# Mutations in an antibody Fv modelled against Lepil_2774

The target was the nucleoid-associated protein Lepil_2774 from Leptonema illini.

Target sequence: MSDMMKNLGNLKQQMGQLKETVEKITAEADAGGGMVKAVANGEGRLISLKLDPKLMNEKDREMAEDLIVTAINKAADKARKQAEKEMKSLMGIPGMDKLFR

Starting Fv, numbered sequentially along each of its heavy and light chains: VH: EVQLVESGGGLVQPGGSLRLSCVASGLTGKVYVDSWVRQAPGKGLEWVSAIVSVGDATYYSDSVKGRFTISRDSSMNTLYLQMDSLRVEDTAVYFCARSEEDVLGPGGLSEDYFRYWGQGTLVTVSS VL: QSVVTQPPSVSAAPGQKVTISCSGGSFGNVSVEVSWYQQLPGTAPKLLIYDDDQRASGIPDRFSGSKSGTSATLDITGLQTGDEADYYCGTRDSSTNTHVFGGGTKLTVL

Backbone model:
């Protein structure tokens, strides 16, 4: 009977709503005393990056690159941690672990 | 490990000036934030000022803006706090503290906290 | 302007658990992180916990931190007389690049 097909359709809709929720979770992180600011979402996608103009010079280029990586990774980690916390009640749903990749 | 040693504390009259120094030693990262944190006798910790090792951006608490100037000399690994127009309320032990970014490590370290601390230097402002 | 508050004192017997609280309006923001410091009598502060719940190097696991809502906590289990100290929470305001500490909590081990 189609009860299984209806349950699968409901699960797919719930998974789509969870994905949208995770995408909307964001976190900000700084590196270098606020010289670099990054925002990432719960999927780890970079949303924004802002650099202090004092980093805009050749002397500081390699350091600025390192700070950018640091800020991005910190923001992504914070956003992922928050997404895991908000999705805690749904840990028993099949495929749920794939949303945190 | 990073070691921090403060000096320059002493007794000064209200309206006077002092310059504190903090000498850093040991291997350290390329990016760090140095801060002054003070503690009045019998009171809690109060953040005073910070300077960033890249770009030399400076920040001050409202309680000291316009009176204190933070600076550093990277060739001597030394942090300074020039304190002018001193008030009795500035009486405290002054600590230097450092936070470091581990830009080469996984996850990086945050400047949101103070990993290394000196032992403090006492500033007494009284007549 | 951030206000961070702590109880002025807590006490517990050796071997017991103690919880030290820290309240801040900004703590509900996931981007805001709380750190904890121990200050033994006559000494400089020492970092215990960073990023809400991460132990600093060399800190035993009987110290733990957490943050939920506008509250952060430091838990100390297996309390020892050597844990008698002042404990401070702290946070950074990323919009102004300034720091604030709580008023401190004196832990007495009875």
């Amino acid at each position: 009977m189609s009860d299984m097909m209806k349950n699968l359709g409901n699960l797919k809709q719930q998974m789509g709503q969870l994905k949208e929720t995770v995408e909307k979770i964001t976190a900000e992180a700084d590196a270098g005393g606020g010289m670099v600011k990054a925002v990432a979402n719960g999927e780890g996608r970079l949303i924004s990056l802002k650099l202090d103009p004092k980093l805009m010079n050749e002397k500081d280029r390699e350091m600025a690159e390192d700070l950018i990586v640091t800020a991005i990774n910190k923001a992504a980690d914070k956003a992922r941690k928050q997404a895991e916390k908000e999705m805690k009640s749904l840990m028993g749903i099949p495929g749920m672990d794939k949303l945190f990749r | 490990e990073v070691q921090l040693v403060e000096s320059g504390g002493g007794l000064v009259q209200p309206g006077g000036s002092l310059r504190l120094s903090c000498v850093a030693s040991g291997l350290t990262g390329k990016v760090y934030v140095d801060s002054w944190v003070r503690q009045a006798p019998g009171k809690g910790l109060e953040w005073v000022s910070a300077i960033v090792s890249v770009g030399d951006a400076t920040y001050y608490s409202d309680s000291v803006k316009g009176r204190f100037t933070i600076s550093r000399d990277s060739s001597m690994n030394t942090l300074y706090l020039q304190m002018d127009s001193l008030r009795v309320e500035d009486t405290a032990v002054y600590f230097c503290a450092r936070s470091e970014e581990d830009v080469l490590g996984p996850g990086g370290l945050s400047e949101d906290y103070f990993r290394y601390w000196g032992q403090g230097t006492l500033v007494t402002v009284s007549s | 302007q951030s206000v961070v508050t702590q109880p002025p004192s807590v006490s517990a017997a050796p071997g017991q658990k103690v919880t030290i609280s820290c309240s801040g309006g900004s703590f509900g923001n996931v981007s805001v992180e709380v750190s904890w410091y121990q200050q033994l009598p006559g000494t400089a502060p020492k970092l215990l916990i960073y990023d809400d719940d991460q132990r600093a190097s060399g800190i035993p696991d009987r110290f733990s931190g957490s943050k939920s809502g506008t509250s952060a906590t430091l838990d100390i289990t297996g309390l020892q007389t050597g844990d008698e100290a002042d404990y401070y929470c702290g946070t950074r305001d990323s919009s102004t690049n300034t720091h604030v500490f709580g008023g401190g909590t004196k832990l007495t081990v009875l």

All structures and binding changes described here were predicted by computation, not measured.

## Light Ser31Tyr

Light Ser31Tyr was predicted to bind more weakly than the starting design, which remained the current lead. In CDR-L1, the serine had hydrogen-bonded to the backbone of target Glu28. Tyrosine lay against target Ala27 and Glu28 and kept a main-chain bond to target Lys78, but lost the bond to Glu28. A small polar residue probably suited this strand better than a bulky ring.

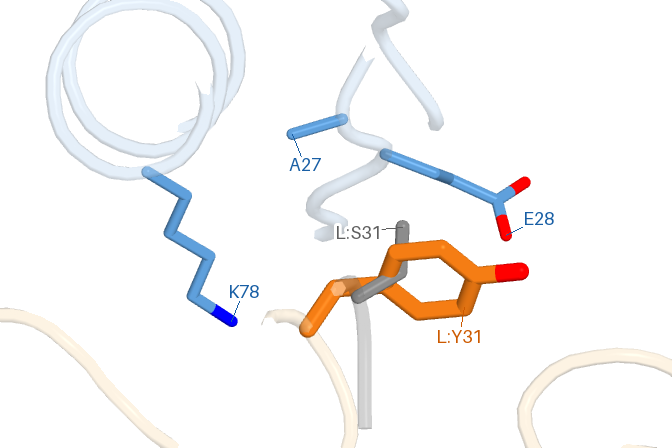
Light Ser31Tyr is shown with target Ala27, Glu28 and Lys78, with the old side chain gray, the new one orange and the target residues blue. Dashes in these pictures mark polar contacts in a single prediction; the discussion ignores those that don't recur across predictions.

## Heavy Glu101Met/light Val30Tyr

Heavy Glu101Met/light Val30Tyr left predicted affinity about the same and was not kept. In CDR-H3, methionine exchanged the glutamate's contact with target Ala31 for helical Leu67 and Thr70. In CDR-L1, tyrosine retained the valine's contacts with target Ala27 and Gln82, reached Ile25 and hydrogen-bonded to the Thr26 backbone. Losses elsewhere, including the salt bridge from light Asp53 to target Lys81, may have offset these additions.

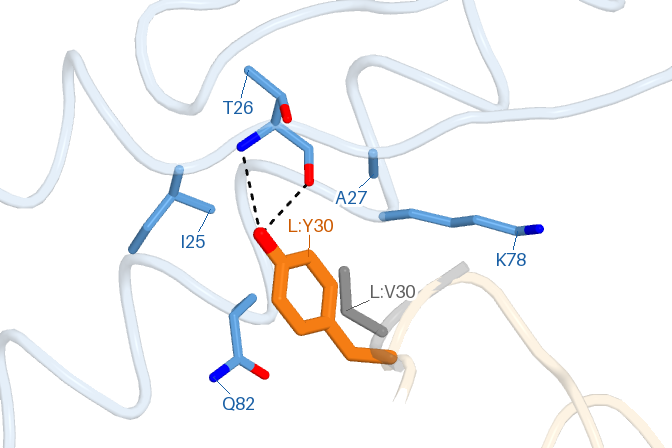
Light Val30Tyr is shown with target Ile25, Thr26, Ala27, Lys78 and Gln82.

## Heavy Ala57Trp

The calculation neither favored nor disfavored heavy Ala57Trp, and the current lead stood. The CDR-H2 alanine had only grazed target Met35 and Lys54, whereas the broad indole rested against both and against Asp52. This added surface brought no net benefit, perhaps because light Glu33 lost its salt bridge to target Lys78.

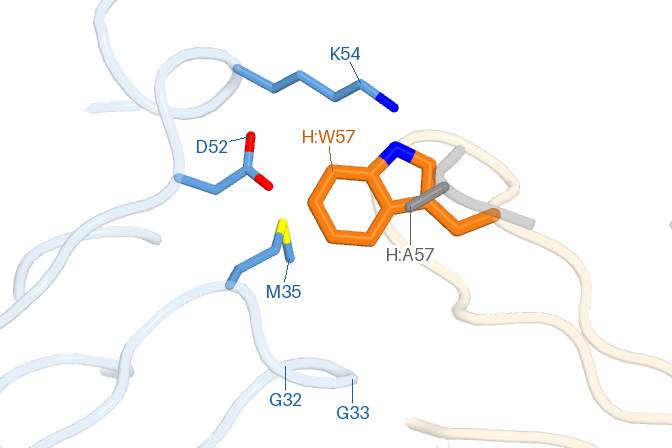
Heavy Ala57Trp is shown with target Gly32, Gly33, Met35, Asp52 and Lys54.

## Heavy Gly108Ala/Glu111Ile

Heavy Gly108Ala/Glu111Ile, in CDR-H3, was expected to leave affinity essentially unchanged and was set aside. Alanine added a contact with target Thr70. The glutamate had hydrogen-bonded to the backbone of target Gly33 and paired with Lys74, but sat near the negative charge of Asp30. Isoleucine only touched target Gly33. Relief from repulsion may have balanced the loss of polar bonds.

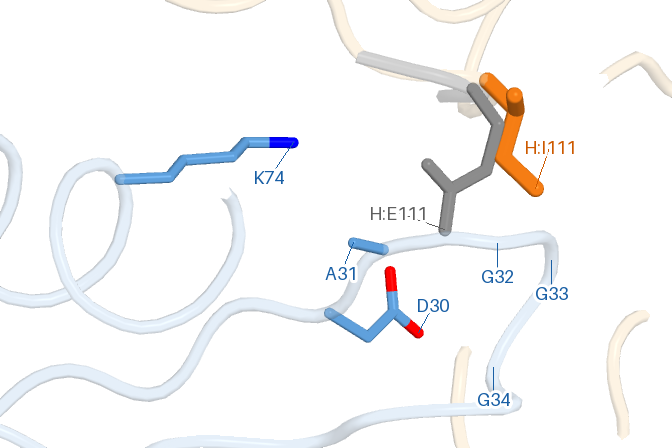
Heavy Glu111Ile is shown with target Asp30, Ala31, Gly32, Gly33, Gly34 and Lys74.

## Light Arg92Lys

Light Arg92Lys was predicted to bind more tightly and became the current lead. The CDR-L3 lysine preserved the salt bridge to target Asp30 without pressing against that residue as arginine had. Light Asn97 gained a hydrogen bond to target Lys37 and heavy Val52 reached target Met35, although light Asp53 lost its pairing with target Lys81. The slimmer cation may have let neighboring loops settle more favorably.

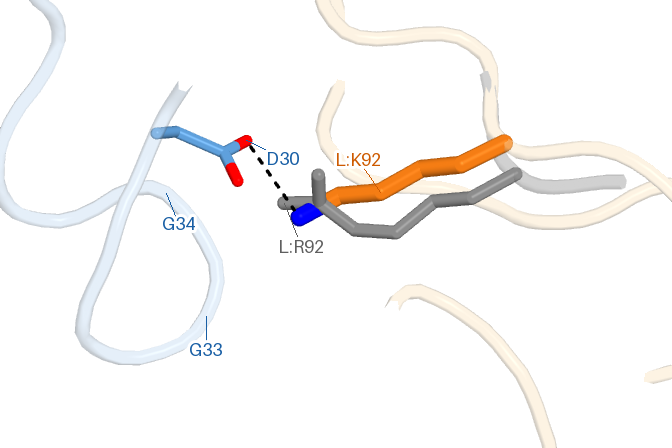
Light Arg92Lys is shown with target Asp30, Gly33 and Gly34.

## Light Asp51Glu/Lys92Tyr

No clear change in affinity was predicted for light Asp51Glu/Lys92Tyr, so the current lead was retained. Neither acid at light position 51, in CDR-L2, engaged the target consistently. Tyrosine replaced the lysine's salt bridge with a hydrogen bond and close contact to target Asp30, while light Ser94 gained hydrogen bonds to target Asp30 and Lys37. Neutral polar contacts thus appeared able to substitute for the charge pair.

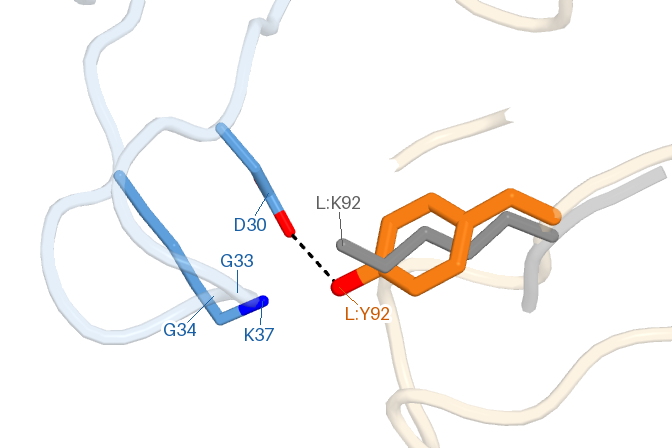
Light Lys92Tyr is shown with target Asp30, Gly33, Gly34 and Lys37.

## Heavy Gly108Tyr/light Lys92Arg

Heavy Gly108Tyr/light Lys92Arg was computed to bind about as well as the current lead and was not adopted. The glycine had brushed target Thr70, and tyrosine found no stable partner. Arginine kept the salt bridge to target Asp30 but approached the positive Lys37. Restoring arginine might have been expected to undo the earlier gain; a regained salt bridge from heavy Glu111 to target Lys74 possibly compensated.

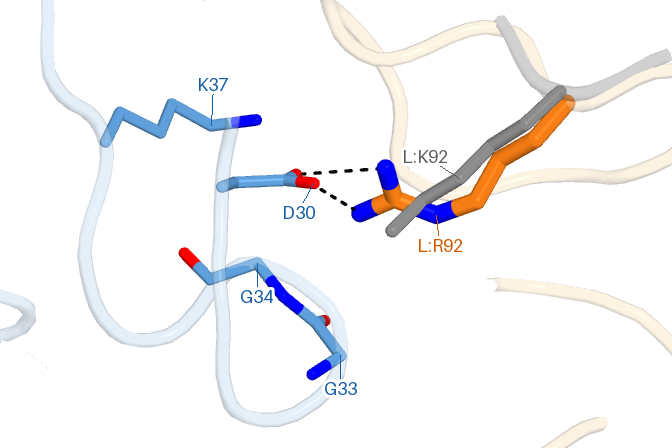
Light Lys92Arg is shown with target Asp30, Gly33, Gly34 and Lys37.

## Heavy Tyr59Phe/Gly108Tyr

The calculation was indifferent to heavy Tyr59Phe/Gly108Tyr, and neither mutation was carried forward. Removing the CDR-H2 tyrosine's hydroxyl eliminated its hydrogen bond to the backbone of target Gly33, and the remaining ring met target Met35 instead. Heavy Tyr108 again lacked a lasting contact. The hydrogen bond seemed either dispensable or replaceable by nonpolar packing.

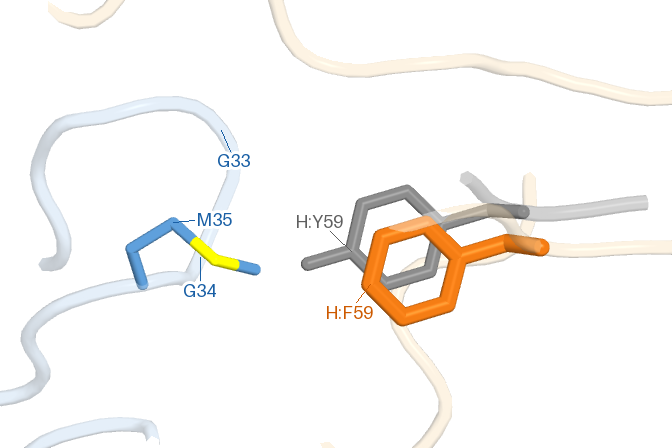
Heavy Tyr59Phe is shown with target Gly33, Gly34 and Met35.

## Heavy Gly55Arg

Heavy Gly55Arg made little difference to predicted binding and was dropped. Where the CDR-H2 glycine had made only glancing contacts, arginine lay along target Met35 and formed a salt bridge with Asp60. However, heavy Val52 and Ala57 lost contact with target Met35, and light Glu33 lost its salt bridge to target Lys78. The variant apparently traded existing interactions for new ones.

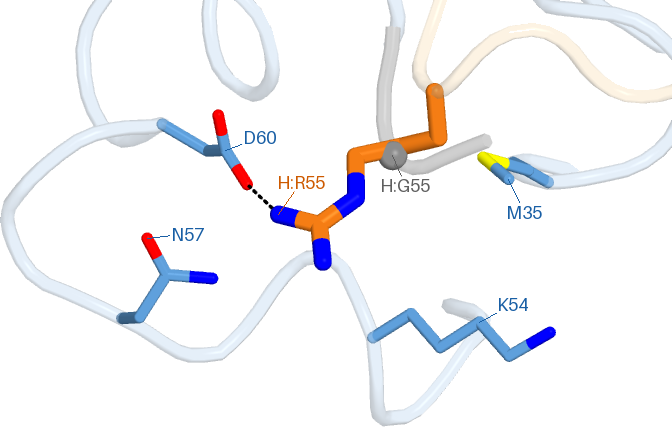
Heavy Gly55Arg is shown with target Met35, Lys54, Asn57 and Asp60.

## Heavy Val54Ala/Glu111Asp

Heavy Val54Ala/Glu111Asp was expected to enhance affinity, and both mutations joined light Lys92 in the current lead. In CDR-H2, alanine kept the valine's contact with target Met63 and gave up that with Asp60. Heavy Glu111 had only skimmed target Lys74 in the preceding lead, whereas aspartate hydrogen-bonded to the backbones of target Gly32 and Gly33, despite the nearby Asp30. Heavy Leu109 also settled against target Asp66 and Leu67.

Glycines leave a loop's backbone accessible, which plausibly suited a short carboxylate, but this variant alone could not apportion the gain between the mutations.

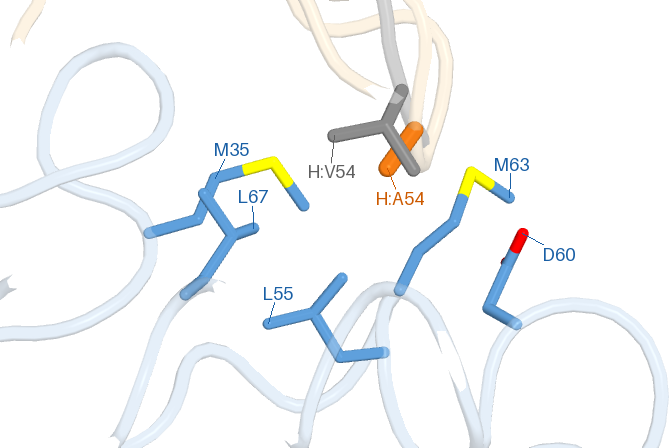
Heavy Val54Ala is shown with target Met35, Leu55, Asp60, Met63 and Leu67.

## Heavy Tyr59Asn

With heavy Tyr59Asn, predicted affinity stayed about level, and the current lead was unchanged. Tyrosine had touched target Gly33 and hydrogen-bonded to its backbone, while the shorter asparagine made no persistent contact. Together with the phenylalanine variant, this suggested that heavy Tyr59 contributed little despite its place in the interface.

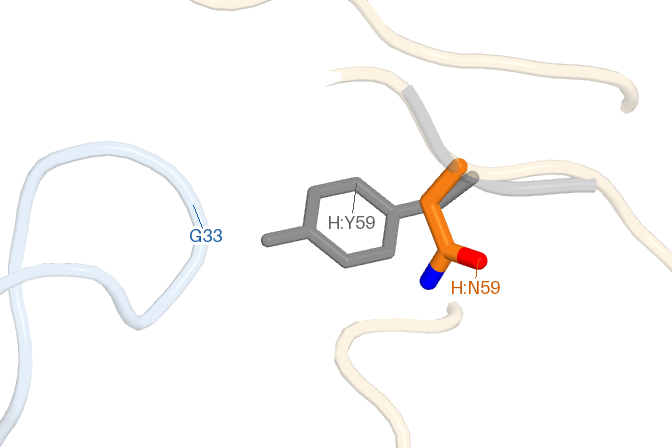
Heavy Tyr59Asn is shown with target Gly33.

## Heavy Asp111Leu/light Asp51Glu

Heavy Asp111Leu/light Asp51Glu was strongly disfavored by the calculation and was discarded. Leucine touched target Gly32, but its nonpolar side chain could not reproduce the aspartate's bonds to the Gly32 and Gly33 backbones. Light Glu51 exchanged a marginal contact with target Lys81 for a salt bridge to Lys74. The lost backbone bonds were the likelier cause, although neither mutation was tested alone.

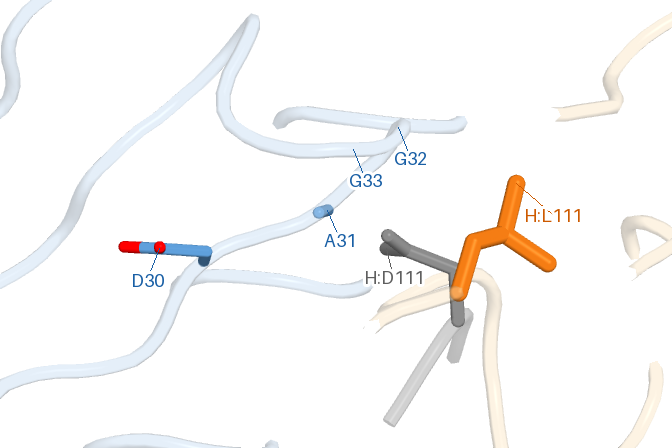
Heavy Asp111Leu is shown with target Asp30, Ala31, Gly32 and Gly33.

## Heavy Asp111Thr

Heavy Asp111Thr was expected to reduce affinity, so aspartate stayed. Threonine maintained the hydrogen bond to the backbone of target Gly33 but not that to Gly32. It also removed the like charge beside target Asp30, so the result suggested that fuller bonding to the glycine loop outweighed this repulsion.

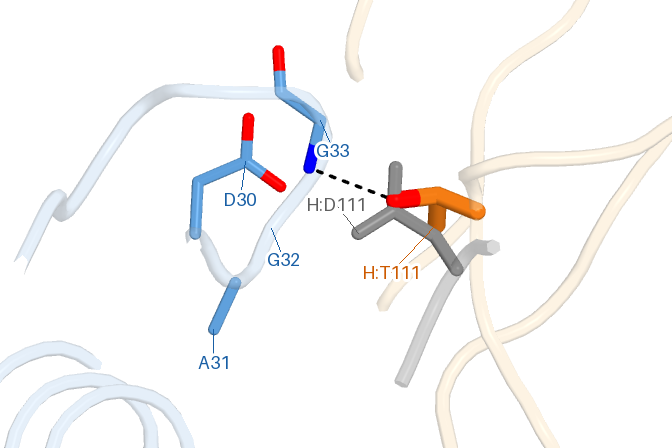
Heavy Asp111Thr is shown with target Asp30, Ala31, Gly32 and Gly33.

## Heavy Gly55Tyr

Modelled binding of heavy Gly55Tyr resembled that of the current lead, which was kept. Unlike glycine, tyrosine spread across target Met35, Lys54, Leu55, Asp60 and Met63, and hydrogen-bonded to Asp60. Only the packing of heavy Tyr59 against target Gly33 was lost. The contacts did not explain why so much added surface brought no gain.

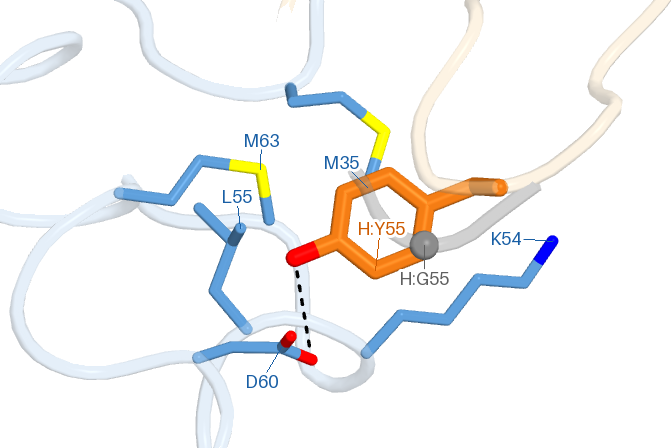
Heavy Gly55Tyr is shown with target Met35, Lys54, Leu55, Asp60 and Met63.

## Heavy Val31Met/light Lys92Ser

Heavy Val31Met/light Lys92Ser was predicted to bind much more weakly and was rejected. In CDR-H1, valine had rested on the hydrophobic target pair Met63 and Leu67; methionine kept Leu67 but exchanged Met63 for Gly32. Serine, unlike every other residue tried at light position 92, did not engage target Asp30. Heavy Asp111 also lost its bond to target Gly32. Either mutation, or both, could have been responsible.

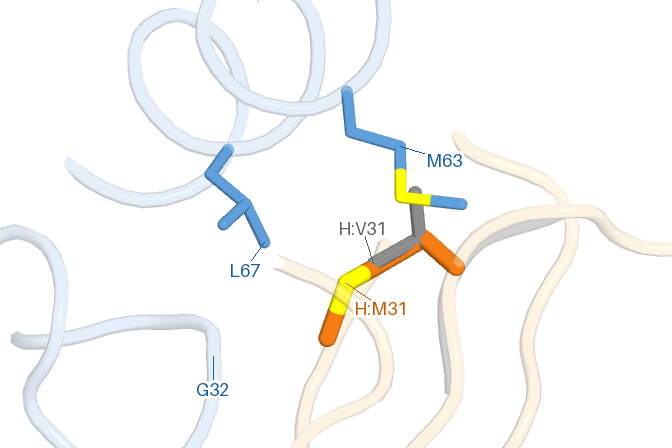
Heavy Val31Met is shown with target Gly32, Met63 and Leu67.

## Heavy Asp111Glu

The calculation strongly disfavored heavy Asp111Glu, and the reversion was not kept. Glutamate carried the same charge and still bonded to the backbones of target Gly32 and Gly33, while adding packing against Ala31 and Gly32. However, heavy Leu109 lost contact with target Asp66 and Leu67. The extra methylene may have prevented CDR-H3 from fitting the loop and helix simultaneously. Because heavy Ala54 remained, this variant isolated the importance of aspartate in the current lead.

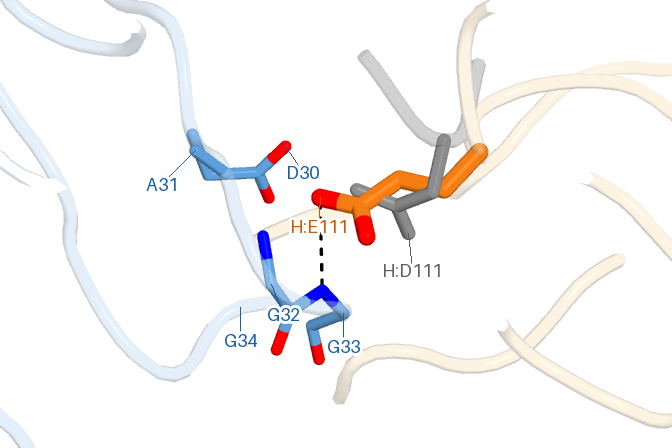
Heavy Asp111Glu is shown with target Asp30, Ala31, Gly32, Gly33 and Gly34.

## Heavy Ser110Gly

Heavy Ser110Gly was expected to reduce affinity sharply and was not retained. The CDR-H3 serine had lain against target Lys74 and hydrogen-bonded to it, whereas glycine made no sustained contact. Neighboring heavy Leu109 again withdrew from target Asp66 and Leu67. Loss of the hydroxyl and greater backbone flexibility may both have loosened this segment.

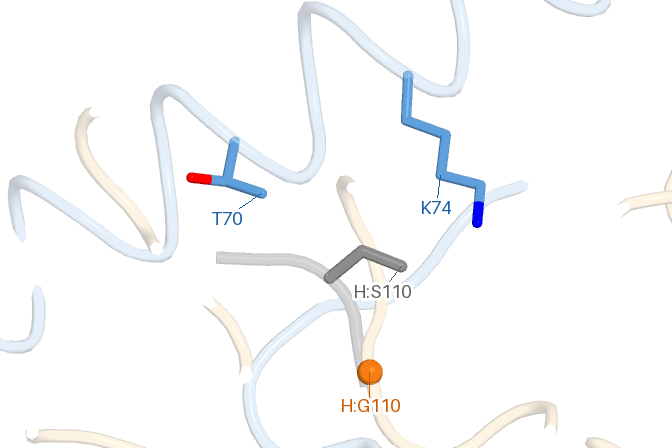
Heavy Ser110Gly is shown with target Thr70 and Lys74.

## Heavy Val103Leu

Heavy Val103Leu was predicted to bind far more weakly, leaving the current lead in place. In CDR-H3, leucine preserved the valine's contact with target Asp66, reached Leu67 and added a main-chain hydrogen bond to Thr70. Meanwhile, heavy Leu109 lost target Asp66, and heavy Val52 shifted from target Gly32 to Gly33. The larger residue may have displaced its neighbors, although the contacts did not readily explain so large a penalty.

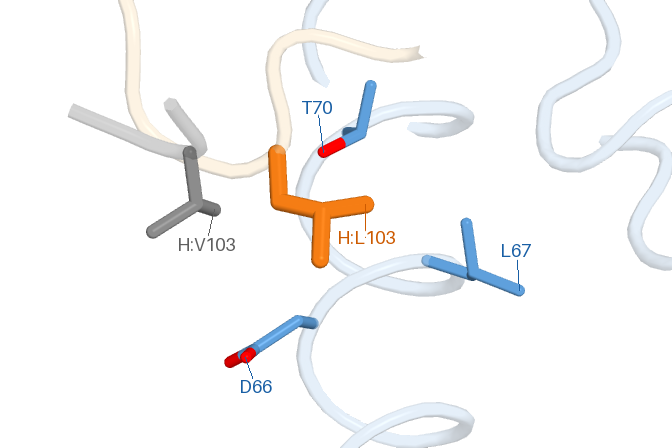
Heavy Val103Leu is shown with target Asp66, Leu67 and Thr70.

## Heavy Val54Ala/Glu111Asp with light Arg92Lys

The best design overall carried heavy Val54Ala/Glu111Asp and light Arg92Lys. It was predicted to bind far more tightly than the starting Fv, with moderate confidence in the modelled interface.

Final sequence: VH: EVQLVESGGGLVQPGGSLRLSCVASGLTGKVYVDSWVRQAPGKGLEWVSAIVSAGDATYYSDSVKGRFTISRDSSMNTLYLQMDSLRVEDTAVYFCARSEEDVLGPGGLSDDYFRYWGQGTLVTVSS VL: QSVVTQPPSVSAAPGQKVTISCSGGSFGNVSVEVSWYQQLPGTAPKLLIYDDDQRASGIPDRFSGSKSGTSATLDITGLQTGDEADYYCGTKDSSTNTHVFGGGTKLTVL

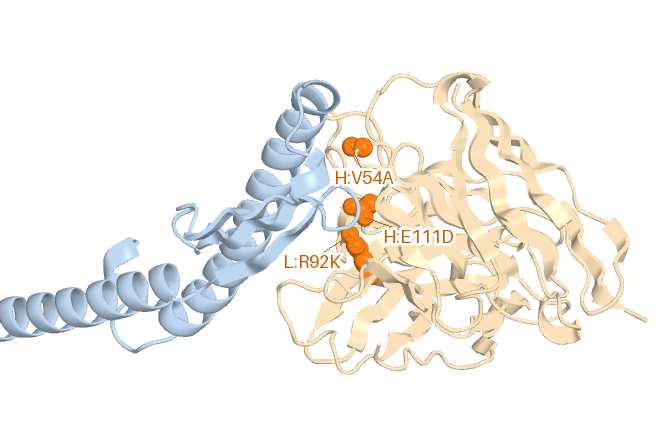
The whole final complex is shown with the target pale blue, the binder pale orange and the side chains that differ from the start as orange spheres.

## What the predictions favored for this target

The predictions favored a closely fitted CDR-H3 spanning the target's glycine loop and adjacent helix. This meant a short aspartate at heavy position 111 for the backbones of target Gly32 and Gly33, a serine at heavy 110 for target Lys74, and a compact valine at heavy 103 against target Asp66. Heavy Leu109 was never mutated, but its helix contacts diminished in several strongly disfavored variants.

Around this core, the calculation preferred a small hydrogen-bonding residue at light position 31 for target Glu28. Light position 92 appeared to need a side chain able to bond to target Asp30, with lysine favored over arginine in the direct comparison. Small hydrophobic residues at heavy positions 31 and 54 covered the patch formed by target Met63 and Leu67, although their separate contributions were unresolved.

The changes to avoid were lengthening or neutralizing heavy Asp111, removing the heavy Ser110 side chain, and enlarging heavy Val103 or light Ser31. Extra bulk at heavy positions 55 and 57 was tolerated without predicted benefit. Side-chain length and hydrogen-bond placement appeared to matter more than added contact area.